A nanobody against a fatty acid synthase-like protein from Wasmannia auropunctata

The starting design was a 115-residue nanobody that rested all three of its binding loops, the CDRs, against a fatty acid synthase-like protein from Wasmannia auropunctata, possibly a single domain of it. All structures and changes in binding described here came from computation, not from experiment.

Target sequence: LDNHILAYRRYYCHKDKSYIILGGLGGFGLELTDWLIFRGARNVVLISRTGIKNGYQRMKVQLWKSYGVNVLIIKDIDVANIQDCEYLLRTAEKEGPVDAIFNLGVVLKDSVLKNQTAETFAESF

Starting nanobody: QVQLVESGGGLVQAGGSLRLSCAASGFSVSTNRMAWYRQAPGKEREWVAAINPGGGNPKYADSVKGRFTISRDNAKNTVYLQMNSLKPEDTAVYYCYVRLDLEYWGQGTQVTVSA

Co-folded model of the target and the binder:
Amino acid sequence: LDNHILAYRRYYCHKDKSYIILGGLGGFGLELTDWLIFRGARNVVLISRTGIKNGYQRMKVQLWKSYGVNVLIIKDIDVANIQDCEYLLRTAEKEGPVDAIFNLGVVLKDSVLKNQTAETFAESF
Amino acid sequence: QVQLVESGGGLVQAGGSLRLSCAASGFSVSTNRMAWYRQAPGKEREWVAAINPGGGNPKYADSVKGRFTISRDNAKNTVYLQMNSLKPEDTAVYYCYVRLDLEYWGQGTQVTVSA
């Protein structure tokens, strides 16, 4: 299963902005979140259907918080529903201006989701 | 049960200082982003300051940068807002805020800055 998020080597995250990751507690979501934090992110909003459900997820979230990262977990966002998207964006803005949205629930077989998912995610769907 | 109790508000002359406290219970301030908001009569609630878990990363609204300082005392599970060089436009009810599974707000503490 190839879920690809394009990460250019010059991509830098801003400590005062927020980063939304759909599917953020999944295996790739945890790795992408690590990478964003390595690149400077300090406010991450992870969307998950179930929330934390295993010890590895809990350990990662606790570790990120120990680094000074604000980790917010939001359950049950339906990206096809405009009210859910508005709620998500409004909620994430309280954690810092939204800089990027990563949709890990989309499988790209032959292309890259780079700038399309980072700018206007709700309108791209 | 999650509770946030603000204190330290009052009446102060312009140019003066106040220190607000937010005593938290039911969760740890050390592992959660804590924030202060304020609401003046007839206006929307606006963000003032926030502090991230761990080592912090304090952030401020442009209108208060350089005058306000957010901090916390993990042993007391308390968040502070030191407000210096107060102006009449800082007059508002100040609220402590945390987002856990739900949003939690304190009842607020009134700050009034007279000219």
């Amino acid at each position: 299963l190839d879920n690809h998020i394009l990460a250019y080597r010059r991509y830098y995250c801003h400590k005062d902005k927020s980063y939304i990751i759909l599917g953020g507690l999944g295996g790739f979501g945890l790795e992408l979140t690590d990478w964003l934090i390595f690149r400077g992110a300090r406010n991450v909003v992870l969307i998950s259907r179930t929330g934390i459900k295993n010890g590895y997820q809990r350990m990662k979230v606790q570790l990120w918080k120990s680094y000074g990262v604000n980790v917010l977990i939001i359950k049950d966002i339906d990206v096809a529903n405009i009210q859910d998207c508005e709620y998500l964006l409004r909620t994430a803005e309280k954690e810092g201006p939204v800089d990027a949205i990563f949709n890990l629930g989309v499988v790209l077989k032959d292309s890259v989701l780079k700038n399309q998912t980072a700018e206007t995610f709700a309108e791209s769907f | 049960q999650v509770q946030l109790v603000e204190s330290g508000g009052g009446l102060v002359q312009a140019g003066g200082s106040l220190r607000l406290s937010c005593a938290a219970s039911g969760f740890s301030v050390s592992t959660n982003r804590m924030a202060w908001y304020r609401q003046a009569p007839g206006k929307e609630r606006e963000w003032v300051a926030a502090i991230n878990p761990g080592g912090g990363n304090p952030k401020y609204a442009d209108s208060v940068k350089g005058r306000f300082t957010i901090s916390r005392d993990n042993a007391k599970n308390t968040v502070y807002l030191q407000m210096n060089s107060l102006k009449p436009e800082d007059t508002a009810v100040y609220y402590c805020y945390v987002r856990l599974d739900l949003e939690y707000w304190g009842q607020g503490t009134q700050v009034t800055v007279s000219a």

Residues are numbered sequentially along each chain, without an antibody scheme. In CDR1, the backbone of T31 hydrogen-bonded to target K65, while R33 reached target N43, N70, K94 and E95. In CDR2, N52 and P53 sat against the stretch from target K65 to N70, and N57 and K59 met target K15 and D16. In CDR3, R99 contacted target L72 and Y87, and E103 formed a salt bridge with target K94. Each step altered the nanobody and was compared with the parent sequence, the best design up to that point.

The first step, G55R in CDR2, was predicted to be deleterious. The glycine had only grazed target G68, and with arginine there the nanobody had no reliable placement. A long, charged side chain may be a poor match for this spot at the end of a target helix.

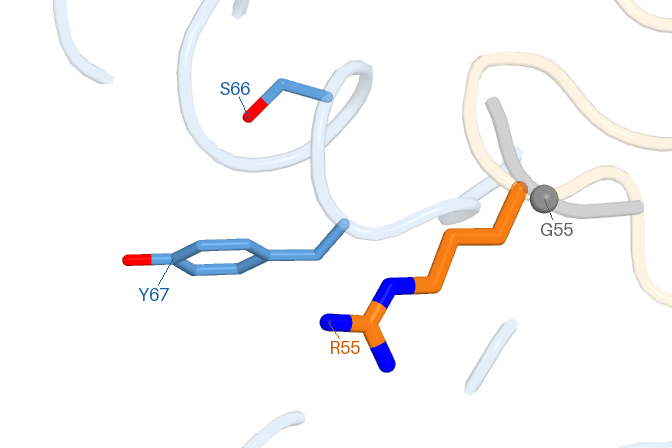
G55R beside target S66 and Y67, with the old side chain in gray, the new one in orange and target residues in blue. In every panel, a dashed line is a polar contact in that particular model; the text counts only contacts that most of the models share.

R33Y with R99K greatly underperformed in silico, and no convincing complex emerged. R33 had hydrogen-bonded to target N43 and the backbone of K94 and E95, and formed a salt bridge with E95. R99 had hydrogen-bonded to target Y87. Tyrosine lacks arginine's charge and lysine its broad hydrogen-bonding head, so either substitution could have been responsible.

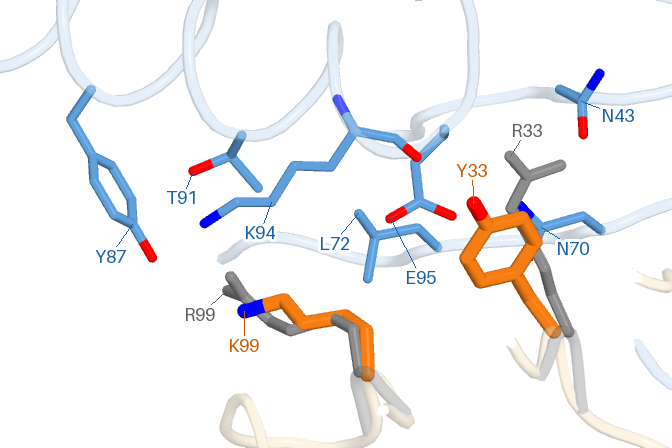
R33Y and R99K laid onto the parent's pose, near target N43, N70, L72, Y87 and E95.

N52S in CDR2 made the nanobody much less likely to bind, by the model. The asparagine had hydrogen-bonded to target N43 and the backbone of R42 and G68. Serine is also polar, but it is probably too short to bridge these separate segments, and the variant's position became uncertain.

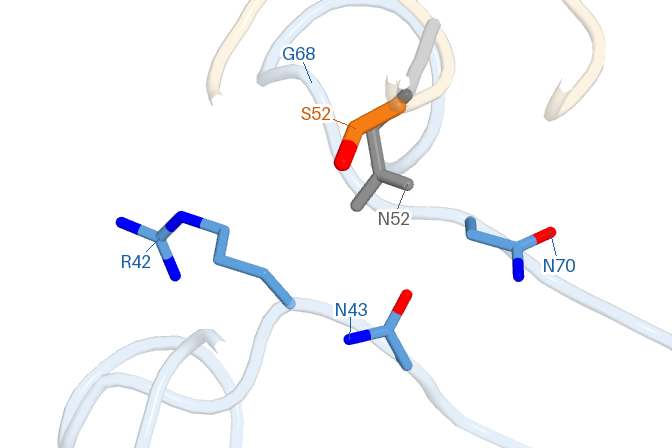
N52S laid onto the parent's pose, among target R42, N43, G68 and N70.

The next step combined R33I with G54A and was expected to hurt badly. Isoleucine could supply none of R33's polar bonds, while alanine added a methyl group where glycine had lightly touched target K65 and S66. No dependable pose remained to show which mattered more.

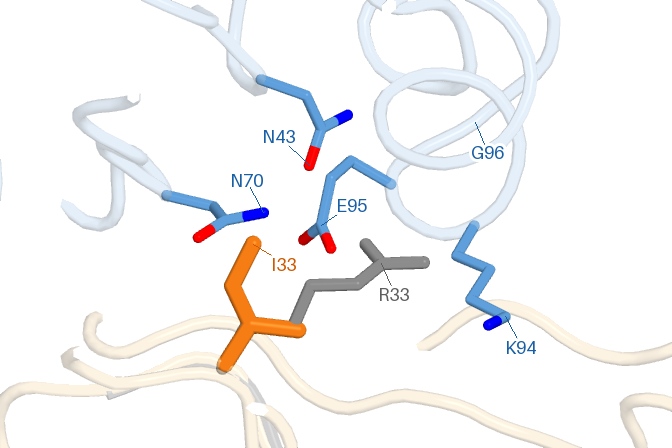
R33I laid onto the parent's pose, near target N43, N70, K94 and E95.

Pairing N52S with P53T was predicted to be strongly deleterious. P53 had packed against target K65, V69 and N70, and the variant had no well-defined placement. Since N52S alone had already done comparable damage, this showed only that threonine did not rescue it.

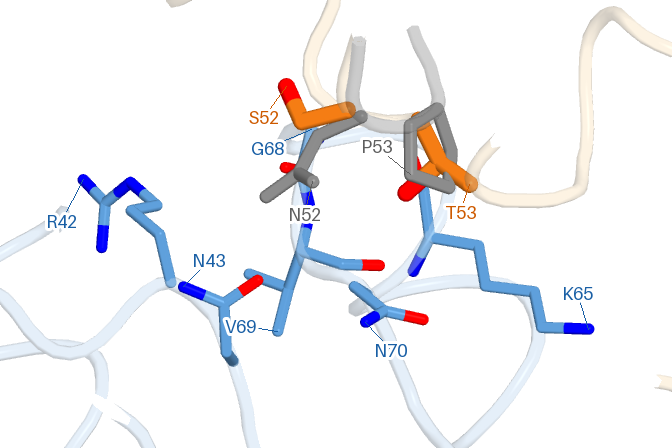
P53T and N52S laid onto the parent's pose, near target R42, N43, K65, V69 and N70.

With R33N and K59Y, the design underperformed in silico. Asparagine is shorter than arginine and cannot form the salt bridge to target E95. Tyrosine replaced a lysine that had lain against target D16 and hydrogen-bonded to its backbone. Both substitutions removed a positive charge near an acidic residue, a possible reason that the pose became unreliable.

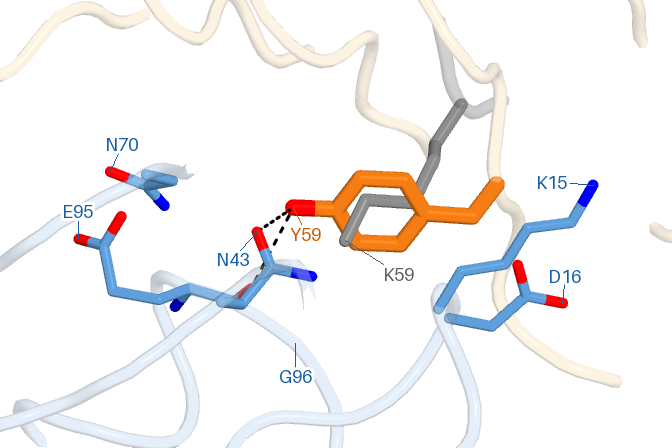
K59Y shown with target K15, D16, N43 and E95.

R33T together with P53Y left the nanobody far less likely to bind, by the model. Threonine presumably could not reach R33's partners, and tyrosine put a large ring where compact proline had fitted against target K65, V69 and N70. The complex could not be placed with confidence, and the parent sequence was still the starting design.

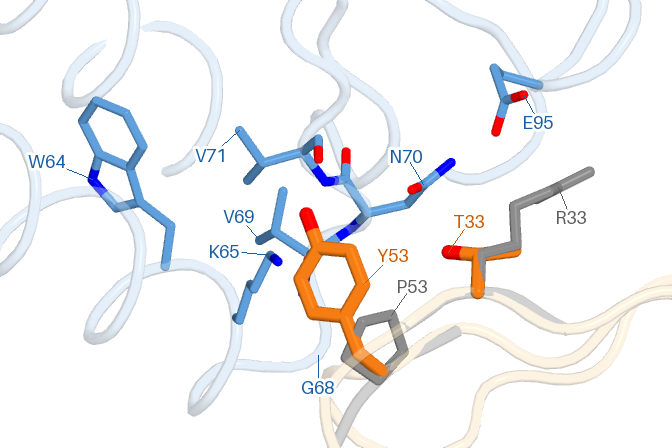
R33T and P53Y laid onto the parent's pose, near target K65, V69, N70 and E95.

The substitution G55I was expected to help. Where glycine had offered almost no contact, isoleucine packed against target Y67. Nearby, the backbone of G54 gained a hydrogen bond to that of target K65, N57 bonded to the backbone of target G68, and N52 packed on G68 while losing its bond to N43. Given the result with arginine, nonpolar character seemed to matter more here than size alone. This variant became the parent sequence.

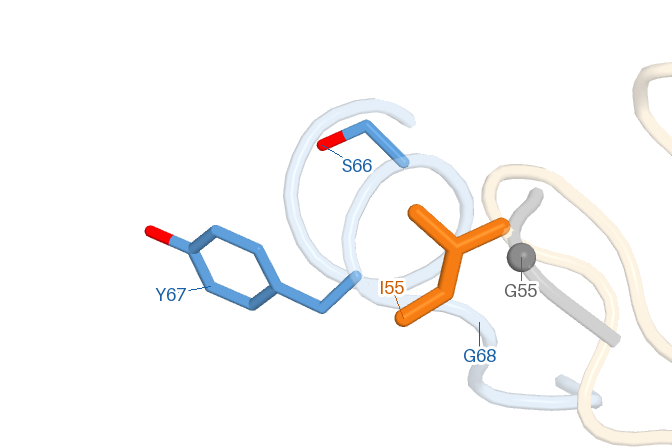
G55I beside target S66, Y67 and G68.

E103D in CDR3 was predicted to be deleterious. In the current parent, the glutamate packed against target K94, whereas the shorter aspartate formed a salt bridge with it. The lost packing may have counted, but the contacts did not clearly explain the result.

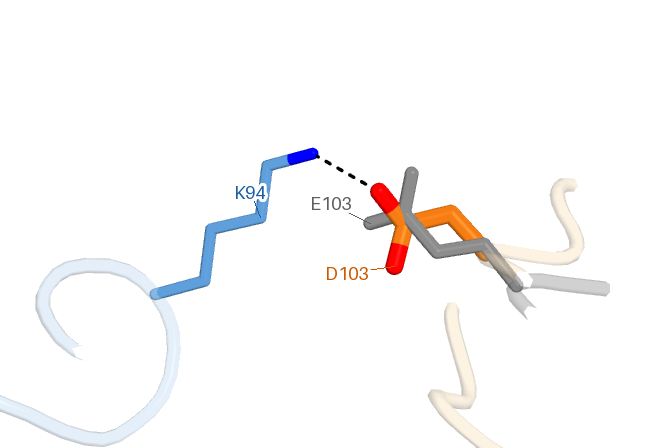
E103D next to target K94.

T31Q with N57E outperformed the parent in silico and was carried forward. Q31 kept the backbone bond to target K65. E57 gave up the bond to target G68 and only brushed K15, although its charge might complement that lysine. Elsewhere, N52 regained its bond to target N43, I55 made a backbone bond with S66, and K59 formed a salt bridge with D16. N52's packing on G68 and R33's bond to the K94 backbone were lost. Neither substitution could be credited alone.

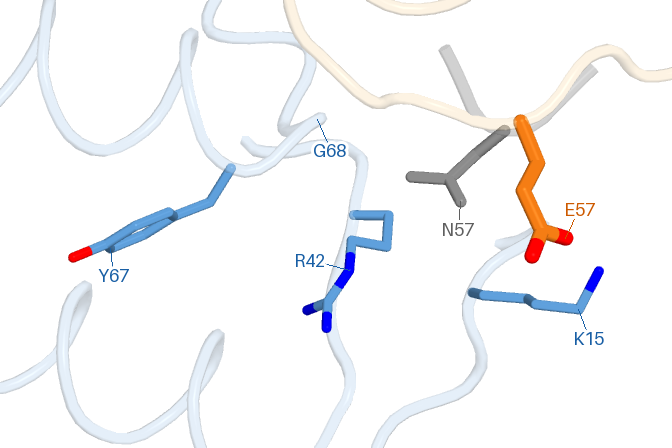
N57E near target K15, R42, Y67 and G68.

P53I was expected to hurt severely. Isoleucine is nonpolar like the proline that had packed on target K65, V69 and N70, yet the variant found no reliable pose. Proline's small ring also restrains the backbone, so it probably provided both a close fit and the shape of CDR2.

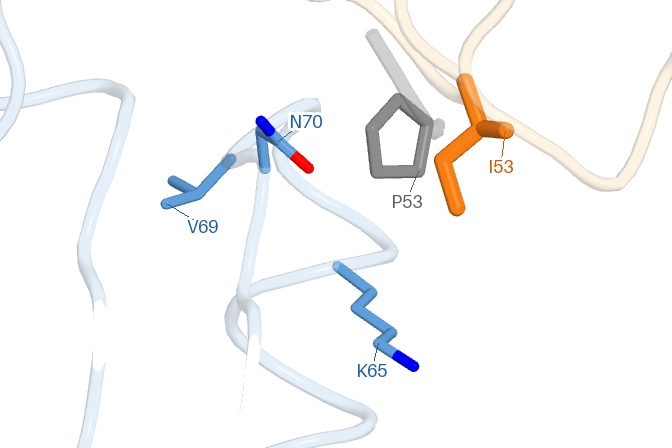
P53I against target K65, V69 and N70.

The step combining R33E and E103G fell far below the parent in silico. The nanobody adopted a different pose, with E33 packed on target Q83 and close to the like charge of E86. G103 made no lasting contact. The salt bridges to target E95 and K94 were both gone, and repulsion between E33 and E95 may have contributed to the move.

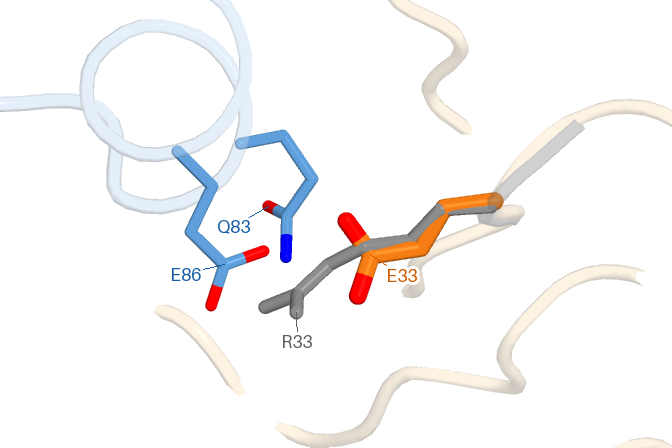
R33E near target Q83 and E86, with the parent laid onto the new pose.

R33G plus N52W was predicted to be highly deleterious. Glycine removed the side chain that had reached target N43, N70 and E95, while tryptophan introduced bulk where asparagine had bonded to target R42, N43 and G68. With both polar anchors replaced, no trustworthy placement was found.

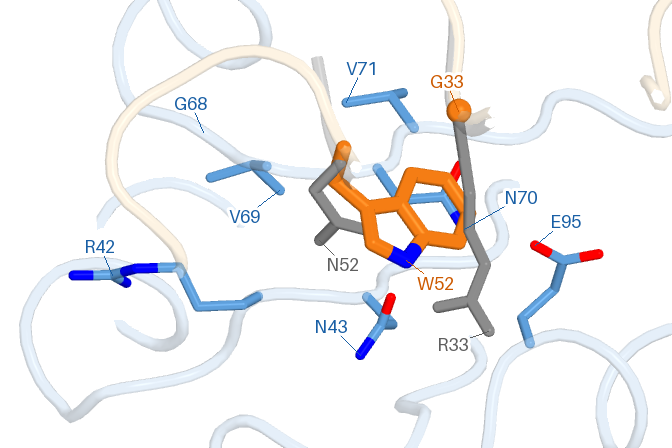
N52W and R33G laid onto the parent's pose, near target R42, N43, G68, N70 and E95.

I55L was predicted to be neutral, and isoleucine was retained. Leucine kept the backbone bond with target S66 but not the packing against Y67. That particular contact therefore seemed dispensable, and either branched nonpolar side chain may serve to settle this part of the loop.

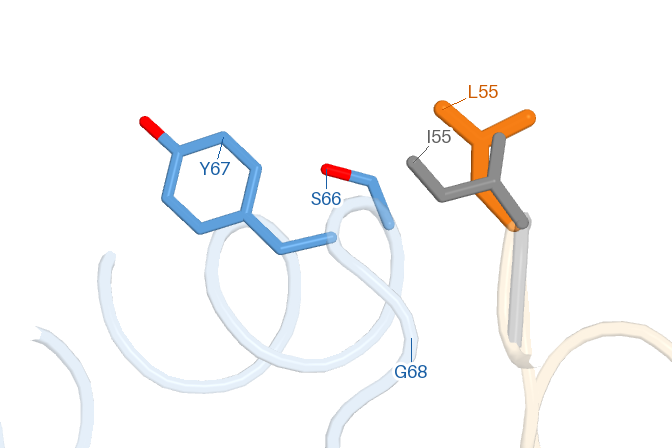
I55L beside target S66, Y67 and G68.

R99Y and L102R, both in CDR3, made the nanobody more likely to bind, by the model, and gave the new parent sequence. Y99 preserved arginine's packing on target L72 and hydrogen bond to Y87, and extended the packing to I74 and T91. An aromatic ring with a hydroxyl plausibly suits this largely nonpolar patch between a strand and a helix. R33 also recovered its bond to the target K94 backbone. Position 102 made no steady contact before or after, though an indirect contribution could not be excluded.

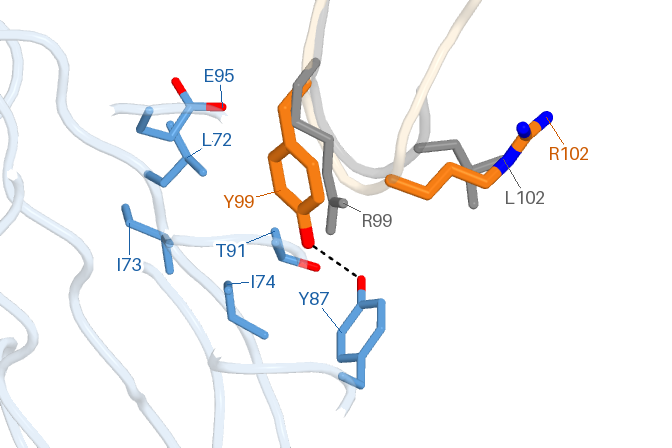
R99Y and L102R, with target L72, I74, Y87 and T91.

Q31M with Y99R performed about as well as the parent in silico and was not kept. M31 added packing on target Q62 and K65 while preserving the backbone bond. Returning to arginine at position 99 gave up target I74 and T91, and R33 lost its bonds to the K94 and E95 backbone. A gain at one site may have offset a loss at the other, but neither was tested separately.

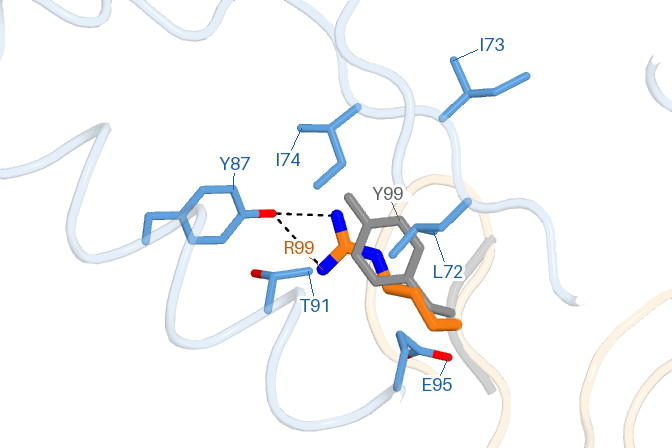
Y99R among target L72, I74, Y87 and T91.

N52H with P53D was expected to hurt greatly, and it left no credible pose. Histidine changed the geometry available for bonding to target R42, N43 and G68, and aspartate put a charge where proline had packed against K65, V69 and N70. The outcome agreed with the earlier single substitutions at both positions.

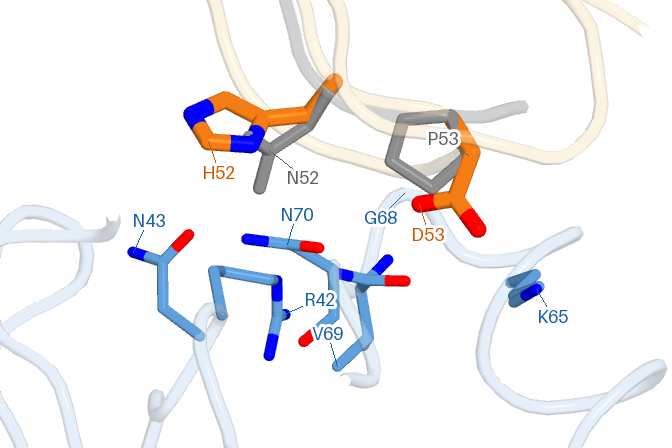
N52H and P53D laid onto the parent's pose, near target R42, N43, K65, G68 and V69.

The best design overall carried T31Q, G55I, N57E, R99Y and L102R. It far outperformed the starting design in silico, and its interface was predicted with confidence.

Final nanobody: QVQLVESGGGLVQAGGSLRLSCAASGFSVSQNRMAWYRQAPGKEREWVAAINPGIGEPKYADSVKGRFTISRDNAKNTVYLQMNSLKPEDTAVYYCYVYLDREYWGQGTQVTVSA

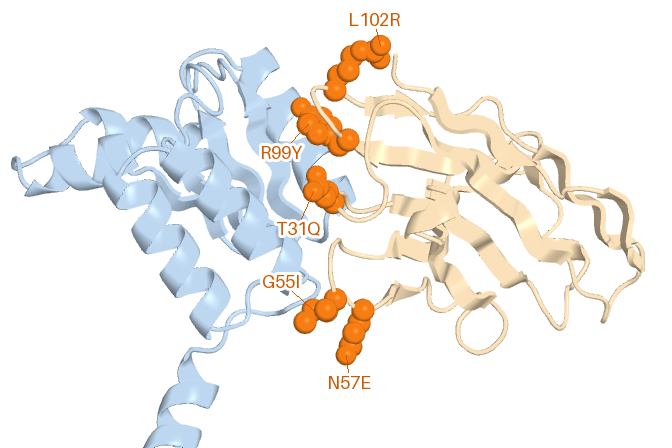
The whole final complex, with the target in pale blue, the nanobody in pale orange and side chains that differ from the start as orange spheres.

For this target, the predictions favored a precisely fitted core of nanobody R33, N52 and P53. Asparagine at 52 linked target R42, N43 and G68, and proline at 53 fitted against K65, V69 and N70. Even a conservative-looking single substitution at either was predicted to be very costly. Arginine at 33 reached target N43, N70, K94 and E95. Every variant lacking it fared worse, although each also carried a second substitution.

Around that core, the predictions favored a branched nonpolar residue at nanobody position 55, near target Y67, and glutamate rather than aspartate at 103, facing target K94, on which nanobody Y97 also packed. With less certainty, they supported tyrosine at 99 for the target's L72, I74, Y87 and T91 patch, and lysine at 59 beside target D16. Position 31 bonded to target K65 through its backbone and accepted several side chains. The changes to avoid, by the model, were arginine at 55, shortening the acid at 103, and above all disturbing the core at 33, 52 and 53.